User: I have a nanobody design against Gar1, an H/ACA RNA-protein complex protein from Thermoprotei.

Target sequence: MELIPLGSVISVFKDQVVVVKIENPSRIPELGSRAYHKGGLKQVGIVSDIIGPTREPYAVIKMIQGASVSVGEELVYEPRRRKRVR

Starting nanobody: QVQLVESGGGSVQAGGSLRLSCAASGSIDSISSMAWFRQAPGKGREGVAVISLRTYYADAVKGRFTISQDNAKNTLYLQMNSLKPEDTAMYYCAAMDYYFHLSGLLNSGNYDYWGQGTQVTVSS

Co-folded model of the target and the binder:
């Protein structure tokens, strides 16, 4: 399982939606990517959208039930599967 | 800071094909989305196709038009097949440096950079 740094949590809404400031603007997660707590053991949710200026993008994460995150926490994500080379 | 120049327009009979190109230059590294819009005489400017994190098409052109761009993102294409007289319009290339949800991608007001347009005329 390959995990890539996503960025820091800047807001959490009603334990349902997390907004993350993307650490590397040149590496945007695919929509639907799974997001995890740092260390990769517990899923926070899925990346549902990318918003904001291209050079200062934010990931919007739809939280799974029972997940909890704090502002300032660093998250990671699992990249989507690449197409198989013929 | 971004310049867009369209080409490939012209006149064609219904059922024909055209390929539009849009050459982009300047500060293009920050561009997140590029699109084709069109404006028929007496009508508003409407979204045709967008390439961003995903590709989106207006319902009127799905299955007939294909948007694409090269790996360096300096040329945007619109392949137009099975052309109809209703496709007659001035076609514009547009770009922006902001990520929007789908509804914002089809809103011409969100695009900062525009070409001068290329005319497509489809006769019966």
């Amino acid at each position: 399982m390959e995990l890539i740094p996503l960025g820091s949590v800047i807001s959490v809404f009603k334990d349902q939606v997390v907004v993350v400031k993307i650490e590397n603007p040149s590496r945007i997660p695919e929509l639907g990517s799974r997001a995890y707590h740092k260390g990769g053991l517990k899923q926070v949710g899925i990346v549902s959208d990318i918003i904001g200026p291209t050079r200062e993008p934010y990931a919007v994460i739809k939280m799974i039930q029972g997940a909890s995150v704090s502002v300032g926490e660093e998250l990671v994500y699992e990249p989507r599967r690449r197409k198989r080379v013929r | 800071q971004v310049q867009l120049v369209e080409s490939g327009g012209g006149s064609v009979q219904a059922g024909g094909s055209l390929r539009l190109s849009c050459a982009a230059s300047g500060s293009i590294d920050s561009i997140s989305s590029m699109a084709w819009f069109r404006q028929a005489p007496g009508k508003g400017r409407e979204g045709v196709a967008v390439i961003s994190l995903r590709t989106y098409y207006a319902d009127a052109v799905k299955g007939r038009f294909t948007i694409s761009q090269d790996n360096a993102k300096n040329t945007l294409y619109l392949q137009m097949n099975s052309l109809k007289p209703e496709d007659t319009a001035m076609y514009y290339c547009a770009a922006m440096d902001y990520y929007f949800h789908l509804s914002g991608l089809l809103n011409s007001g969100n695009y900062d950079y525009w070409g001068q347009g290329t005319q497509v005329t489809v006769s019966s």

How does it sit on the target?

Expert: The structures and all changes in binding discussed here are predictions, not measurements. Numbering runs sequentially along each chain, without an antibody scheme.

The nanobody covers the target's strand around Asp49 to Ile51 and the loop that follows. In CDR3, Tyr99 lies against target Ile50, Ile51, Thr54 and Pro57 and makes a main-chain hydrogen bond with Gly52. Binder Tyr98 rests on target Gly52 and Pro53, and binder His101 hydrogen-bonds to target Asp49. The backbones of binder Ser30, Asp97 and Tyr98 all bond to target Thr54. From CDR2, Leu53 meets target Ile50 and Arg54 meets target Leu31.

User: What happens with S32G and R54V in the binder?

Expert: This design is inferior by the score, so the start remains the reference, meaning the best design so far. Binder Ser32 only grazes target Thr54, while binder Arg54 leans on target Leu31. The mutant has no reliable predicted placement, so its contacts cannot be read and neither mutation can be singled out.

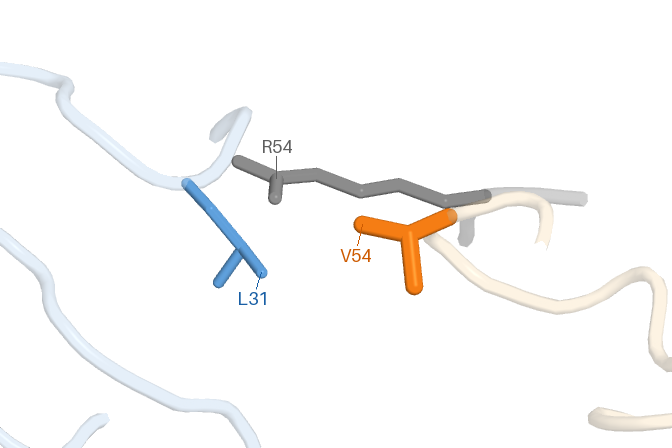
R54V beside target Leu31, with the old side chain in gray, the new one in orange and the target in blue. In every panel, a dashed line is a polar contact in that particular model; the text follows the consensus of the predictions, so the two can differ.

User: What about Y98W with H101P?

Expert: The calculation strongly favors the pair, which becomes the reference. In CDR3, Trp98 covers target Gly52 and Pro53 as tyrosine does, though without the backbone bond to Thr54. Pro101 trades histidine's bond to target Asp49 for packing against Ile51, and binder Ser32 gains a hydrogen bond to target Thr54. A broader ring may suit the flat glycine-proline surface, and proline may stiffen CDR3, but their shares cannot be separated.

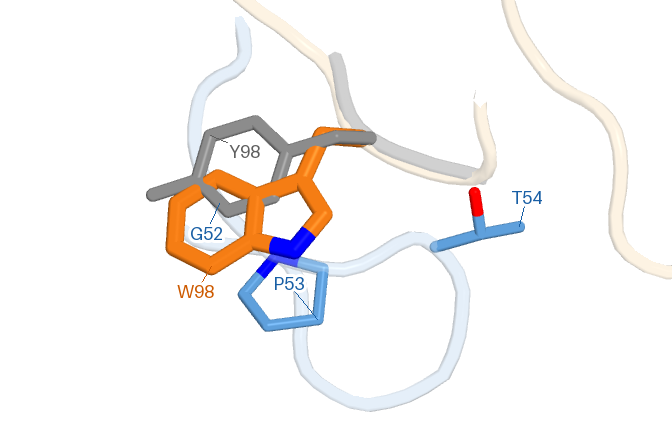
Y98W with target Gly52, Pro53 and Thr54.

User: And S30D alone?

Expert: It is superior by the score and is carried forward. This CDR1 position keeps its backbone bond to target Thr54, and the aspartate now lies against target Arg55 and forms a salt bridge. That charge pairing, which serine cannot offer, probably explains the gain.

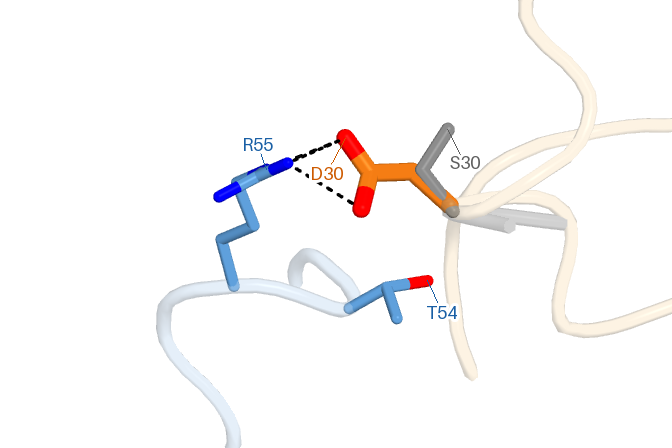
S30D with target Thr54 and Arg55.

User: How do I28T and D112A fare?

Expert: The score is essentially level, and the reference stays. Neither binder position, 28 in CDR1 or 112 in CDR3, has a lasting contact with the target before or after, which fits the lack of effect.

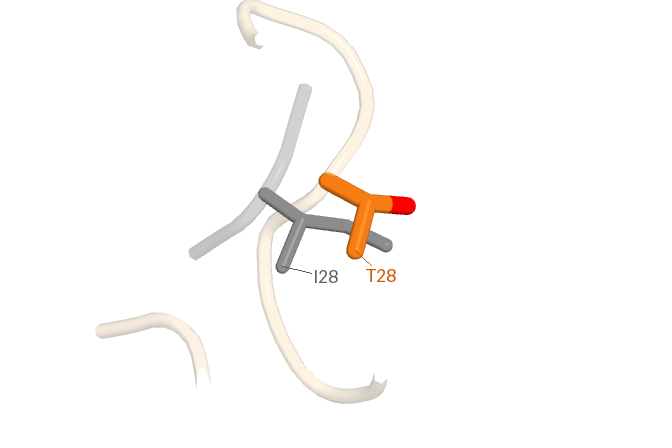
I28T, with no target residue close enough to draw.

User: What does W98S do?

Expert: The calculation disfavors it, so Trp98 stays. Serine only brushes target Gly52, Pro53 and Thr54, and binder Ser32 loses its bond and packing with Thr54. This single mutation suggests that position 98 needs enough side chain to cover the target's loop.

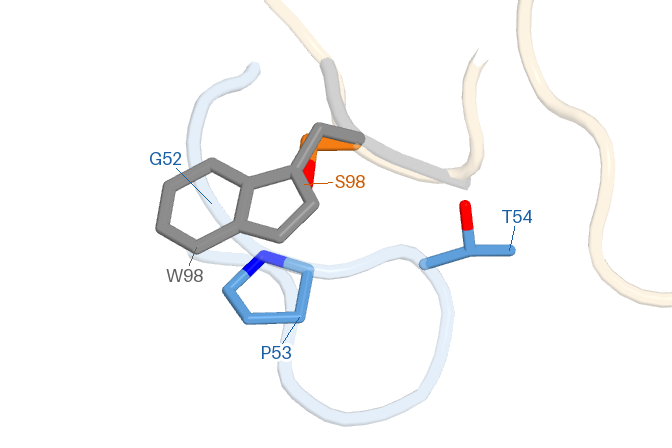
W98S with target Gly52, Pro53 and Thr54.

User: And R54E, F100V and P101S together?

Expert: That design is far inferior by the score and is dropped. Binder Glu54 and Ser101 keep only faint contact where arginine and proline lie against target Leu31 and Ile51, respectively. Binder position 100 is marginal either way, and Ser32 again lets go of target Thr54. Besides the lost packing, glutamate may be unwelcome near the target's acidic Asp49.

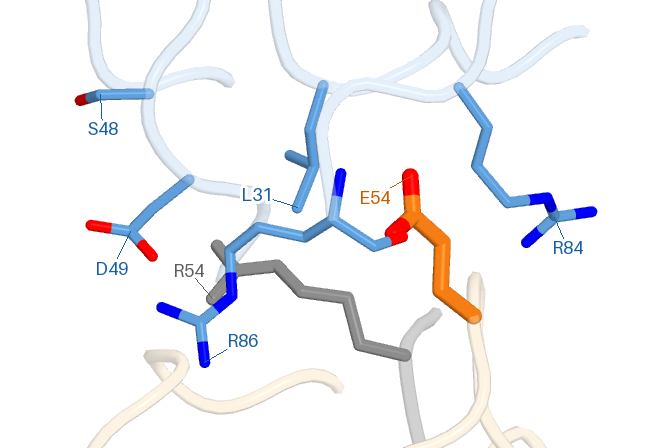
R54E with target Leu31, Ser48, Asp49, Arg84 and Arg86.

User: What about D97E?

Expert: The calculation is about indifferent, and the reference is unchanged. This CDR3 residue bonds to target Thr54 through its backbone, which a longer side chain leaves intact.

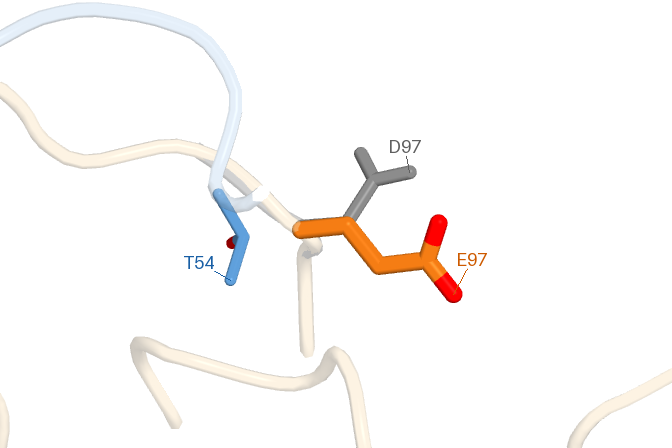
D97E with target Thr54.

User: Suppose D97E comes with S32G and M96S.

Expert: This combination is favored by the calculation and becomes the reference. The contacts do not explain why. Binder Gly32 gives up serine's bond and packing with target Thr54, position 96 stays off the target, and Glu97 keeps the same backbone bonds. Binder Leu53 also loses a contact with target Leu31. Since D97E alone is neutral, the gain may involve the other two mutations, perhaps through loop shape.

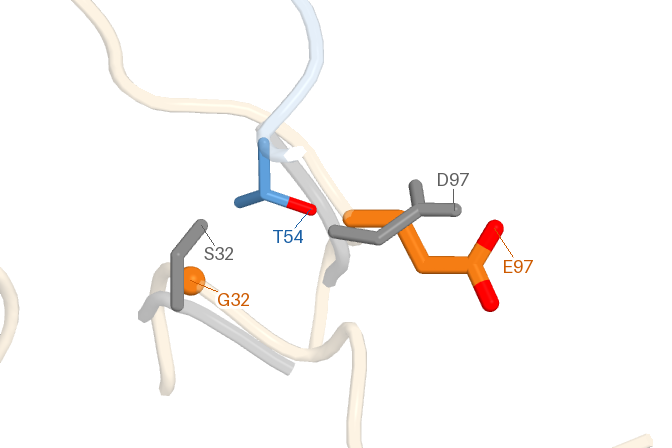
D97E and S32G with target Thr54.

User: How about E97V, W98Y, Y99F and P101R?

Expert: By the score the design is inferior, so none is kept. Binder Val97, Tyr98 and Phe99 reproduce their predecessors' contacts. The visible change is at 101, where arginine merely skims target Asp49 and Ile51 and proline's packing on Ile51 is gone. That is a plausible cause, though the smaller ring at 98 or the missing hydroxyl at 99 could matter too.

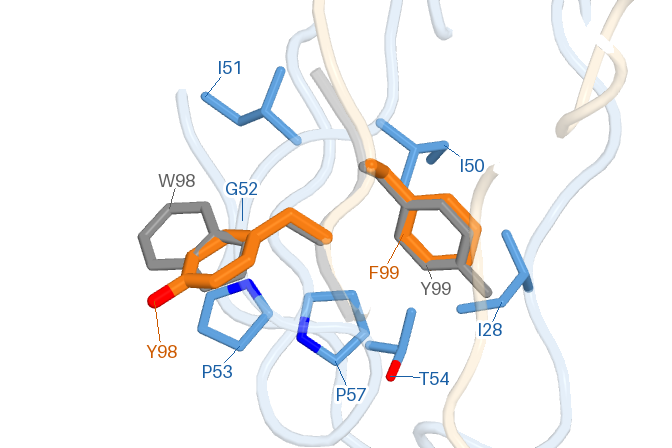
Y99F and W98Y with target Ile28, Ile50, Ile51, Gly52, Pro53, Thr54 and Pro57.

User: And R54N, E97S, W98S and Y99L?

Expert: The calculation heavily disfavors them, and the reference holds. There, binder Arg54 forms a salt bridge with target Asp49, Glu97 bonds to target Thr54, and Trp98 and Tyr99 cover the strand and loop. The mutant yields no dependable model of the complex. Removing the positive charge and both aromatic rings probably takes away too much, and W98S is already costly alone.

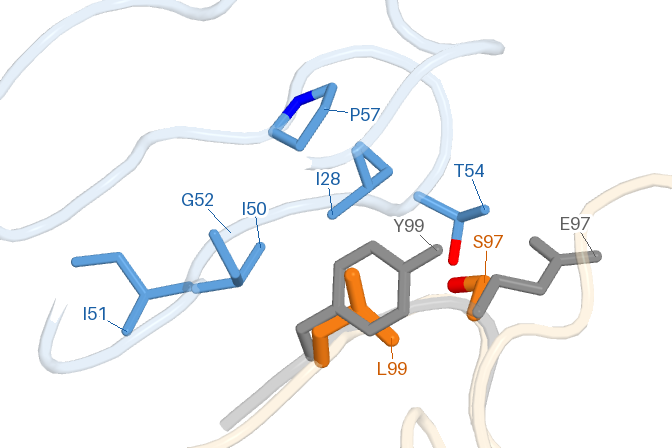
Y99L and E97S with target Ile28, Ile50, Ile51, Gly52, Thr54 and Pro57.

User: What comes of Y56L, F100I, L102R and G104R?

Expert: The design is superior by the score, and all four enter the reference. Binder position 102 goes from grazing target Asp49 to bonding with it through the binder's backbone, and binder Arg54 adds a hydrogen bond to the main chain of target Ser48. Binder Ile100 remains peripheral, while 56 and 104 make no sustained contact. Extra positive charge may suit the area around Asp49, but no mutation is isolated.

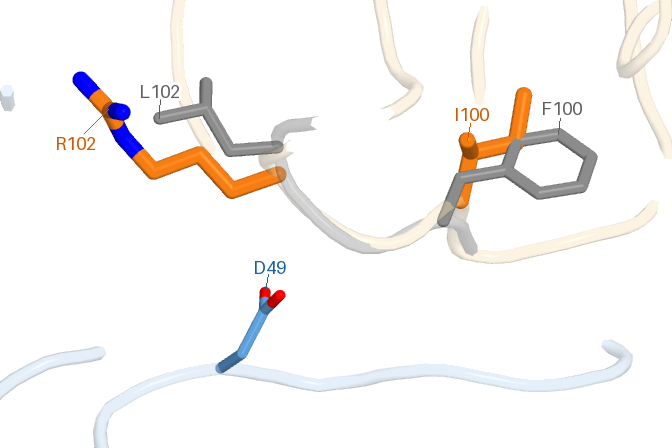
F100I and L102R with target Asp49.

User: What about G32T, R54L, E97R and Y99W?

Expert: They are strongly disfavored by the calculation and are discarded. Binder Leu54 still meets target Leu31 but cannot bond to Ser48 or Asp49. Binder Trp99 keeps target Ile28, Ile50, Ile51 and Gly52 while losing Thr54 and Pro57, and Arg97 retains the backbone bonds. New contacts do appear, including binder Thr32 and Asp30 against target Thr54, and binder Arg102 to the backbone of target Ser48. They apparently cannot offset the losses.

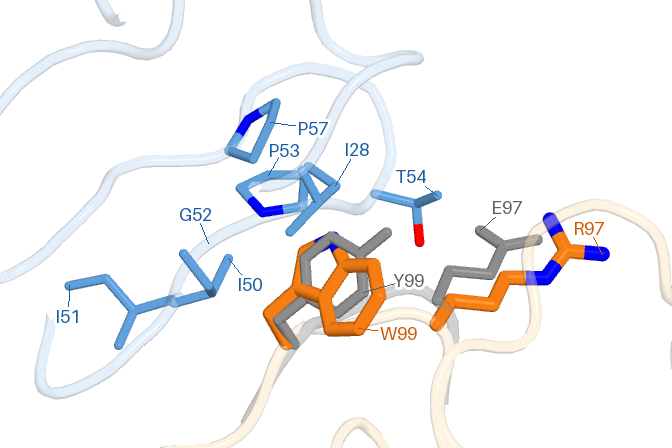
Y99W and E97R with target Ile28, Ile50, Ile51, Gly52, Pro53, Thr54 and Pro57.

User: And R54K, E97F, I100L and R102L?

Expert: This design is inferior by the score, leaving the reference in place. Binder Lys54 preserves the packing on target Leu31 and the salt bridge to Asp49, but not the bond to Ser48. Binder Leu102 loses the backbone bond to target Asp49, while contacts at 97 and 100 are unchanged. The thinner hydrogen bonding along the strand may be responsible.

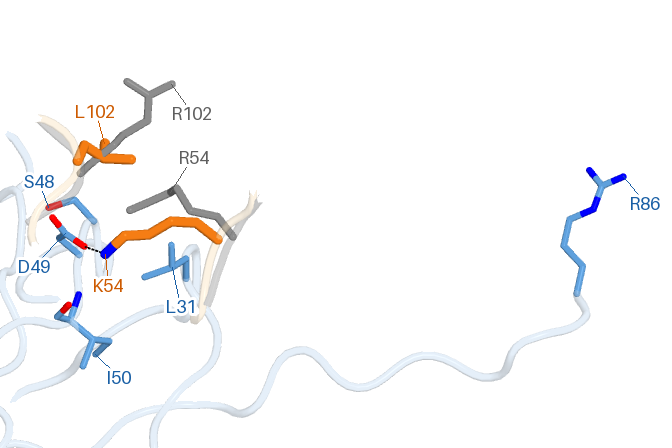
R54K and R102L with target Leu31, Ser48, Asp49, Ile50 and Arg86.

User: How do W98R and N107Y compare?

Expert: They roughly tie by the score and are not adopted. Binder Arg98 lies over target Gly52 and Pro53 as tryptophan does, and binder position 107 stays off the interface. A long side chain with a flat end seems able to stand in for the ring, where short serine cannot.

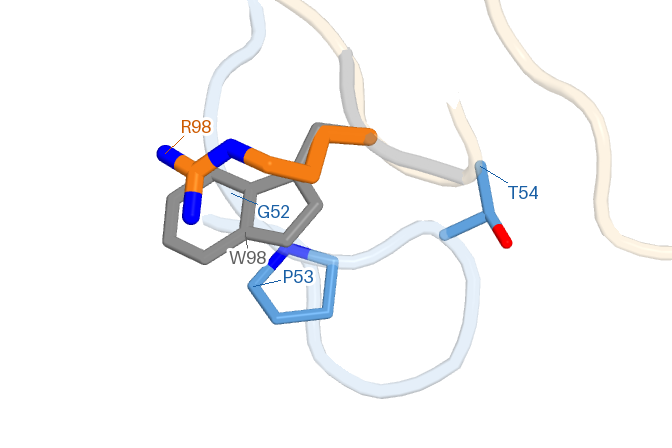
W98R with target Gly52, Pro53 and Thr54.

User: What about L53N with P101L?

Expert: The pair is far inferior by the score and is set aside. Contacts give little explanation: binder Asn53 still meets target Ile50 and adds Leu31, and binder Leu101 still meets target Ile51. A polar amide may fit poorly among those hydrophobic residues, or CDR3 may miss proline's rigidity.

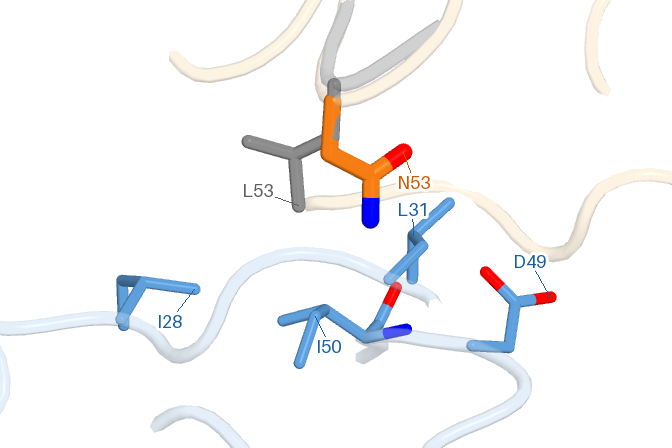
L53N with target Ile28, Leu31, Asp49 and Ile50.

User: And D30P, R54N, Y99I and I100V?

Expert: The calculation disfavors this design by a wide margin, so the reference stands. No trustworthy arrangement emerges. Binder position 100 is marginal, but the other mutations remove Asp30's pairing with target Arg55, Arg54's pairing with target Asp49, and Tyr99's ring from the hydrophobic patch. Any of these could contribute.

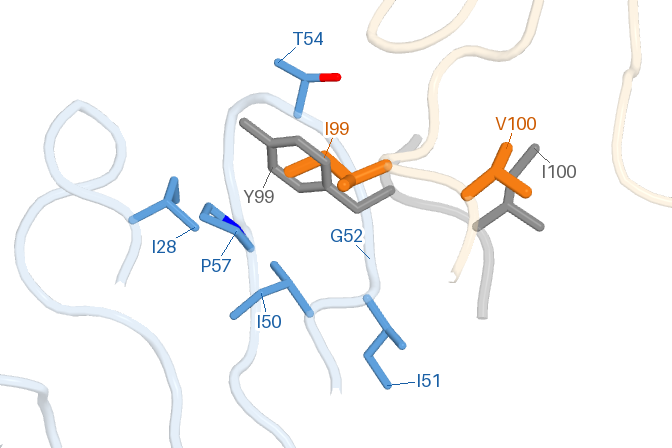
Y99I and I100V with target Ile28, Ile50, Ile51, Gly52, Thr54 and Pro57.

User: What happens with G32S, W98Y, I100F and P101S?

Expert: The result is much inferior by the score, and nothing is kept. Binder Ser32 regains its bond and packing with target Thr54, Tyr98 still covers target Gly52 and Pro53, and Phe100 touches the strand lightly. Binder Ser101 loses proline's packing on target Ile51. Every design that replaces Pro101 fares worse, which points to it, although it never changes alone.

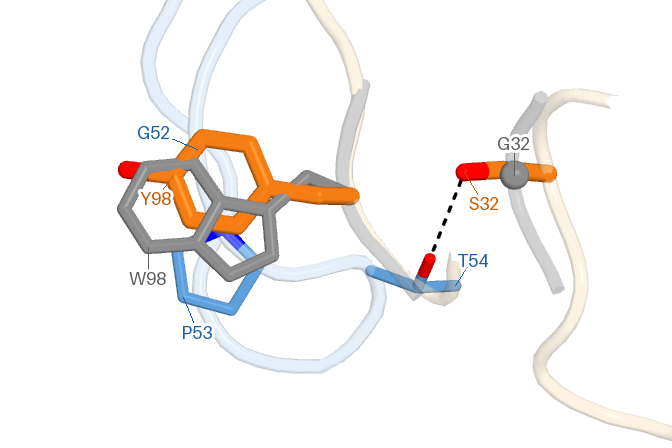
W98Y and G32S with target Gly52, Pro53 and Thr54.

User: Which design is best overall?

Expert: The one carrying S30D, S32G, Y56L, M96S, D97E, Y98W, F100I, H101P, L102R and G104R. It is far superior to the start by the score, and its interface is predicted with confidence.

Its sequence is: QVQLVESGGGSVQAGGSLRLSCAASGSIDDIGSMAWFRQAPGKGREGVAVISLRTLYADAVKGRFTISQDNAKNTLYLQMNSLKPEDTAMYYCAASEWYIPRSRLLNSGNYDYWGQGTQVTVSS

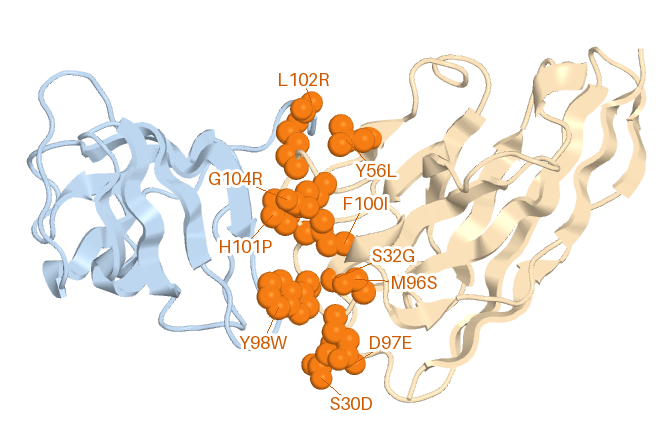
The whole final complex, with the target in pale blue, the binder in pale orange and side chains that differ from the start as orange spheres.

User: So what does this target want from a binder?

Expert: The predictions favor hydrophobic cover at the center. Binder Tyr99 spans target Ile28, Ile50, Ile51, Thr54 and Pro57 while bonding to the Gly52 backbone. Around it they favor a large side chain at binder 98, tryptophan or arginine, over target Gly52 and Pro53, along with Pro101 against target Ile51 and Leu53 against target Ile50.

At the edges they favor complementary charges: binder Asp30 for target Arg55, and binder Arg54 for target Asp49, with added contacts to Leu31 and Ser48. Binder Glu97 and Arg102 bond through their backbones to target Thr54 and Asp49, respectively, and position 97 takes aspartate about equally well.

The clearest thing to avoid is a side chain as small as serine at binder 98. Designs replacing Leu53, Arg54, Tyr99 or Pro101 are also disfavored, though each includes other mutations, so the case for keeping those residues is less direct.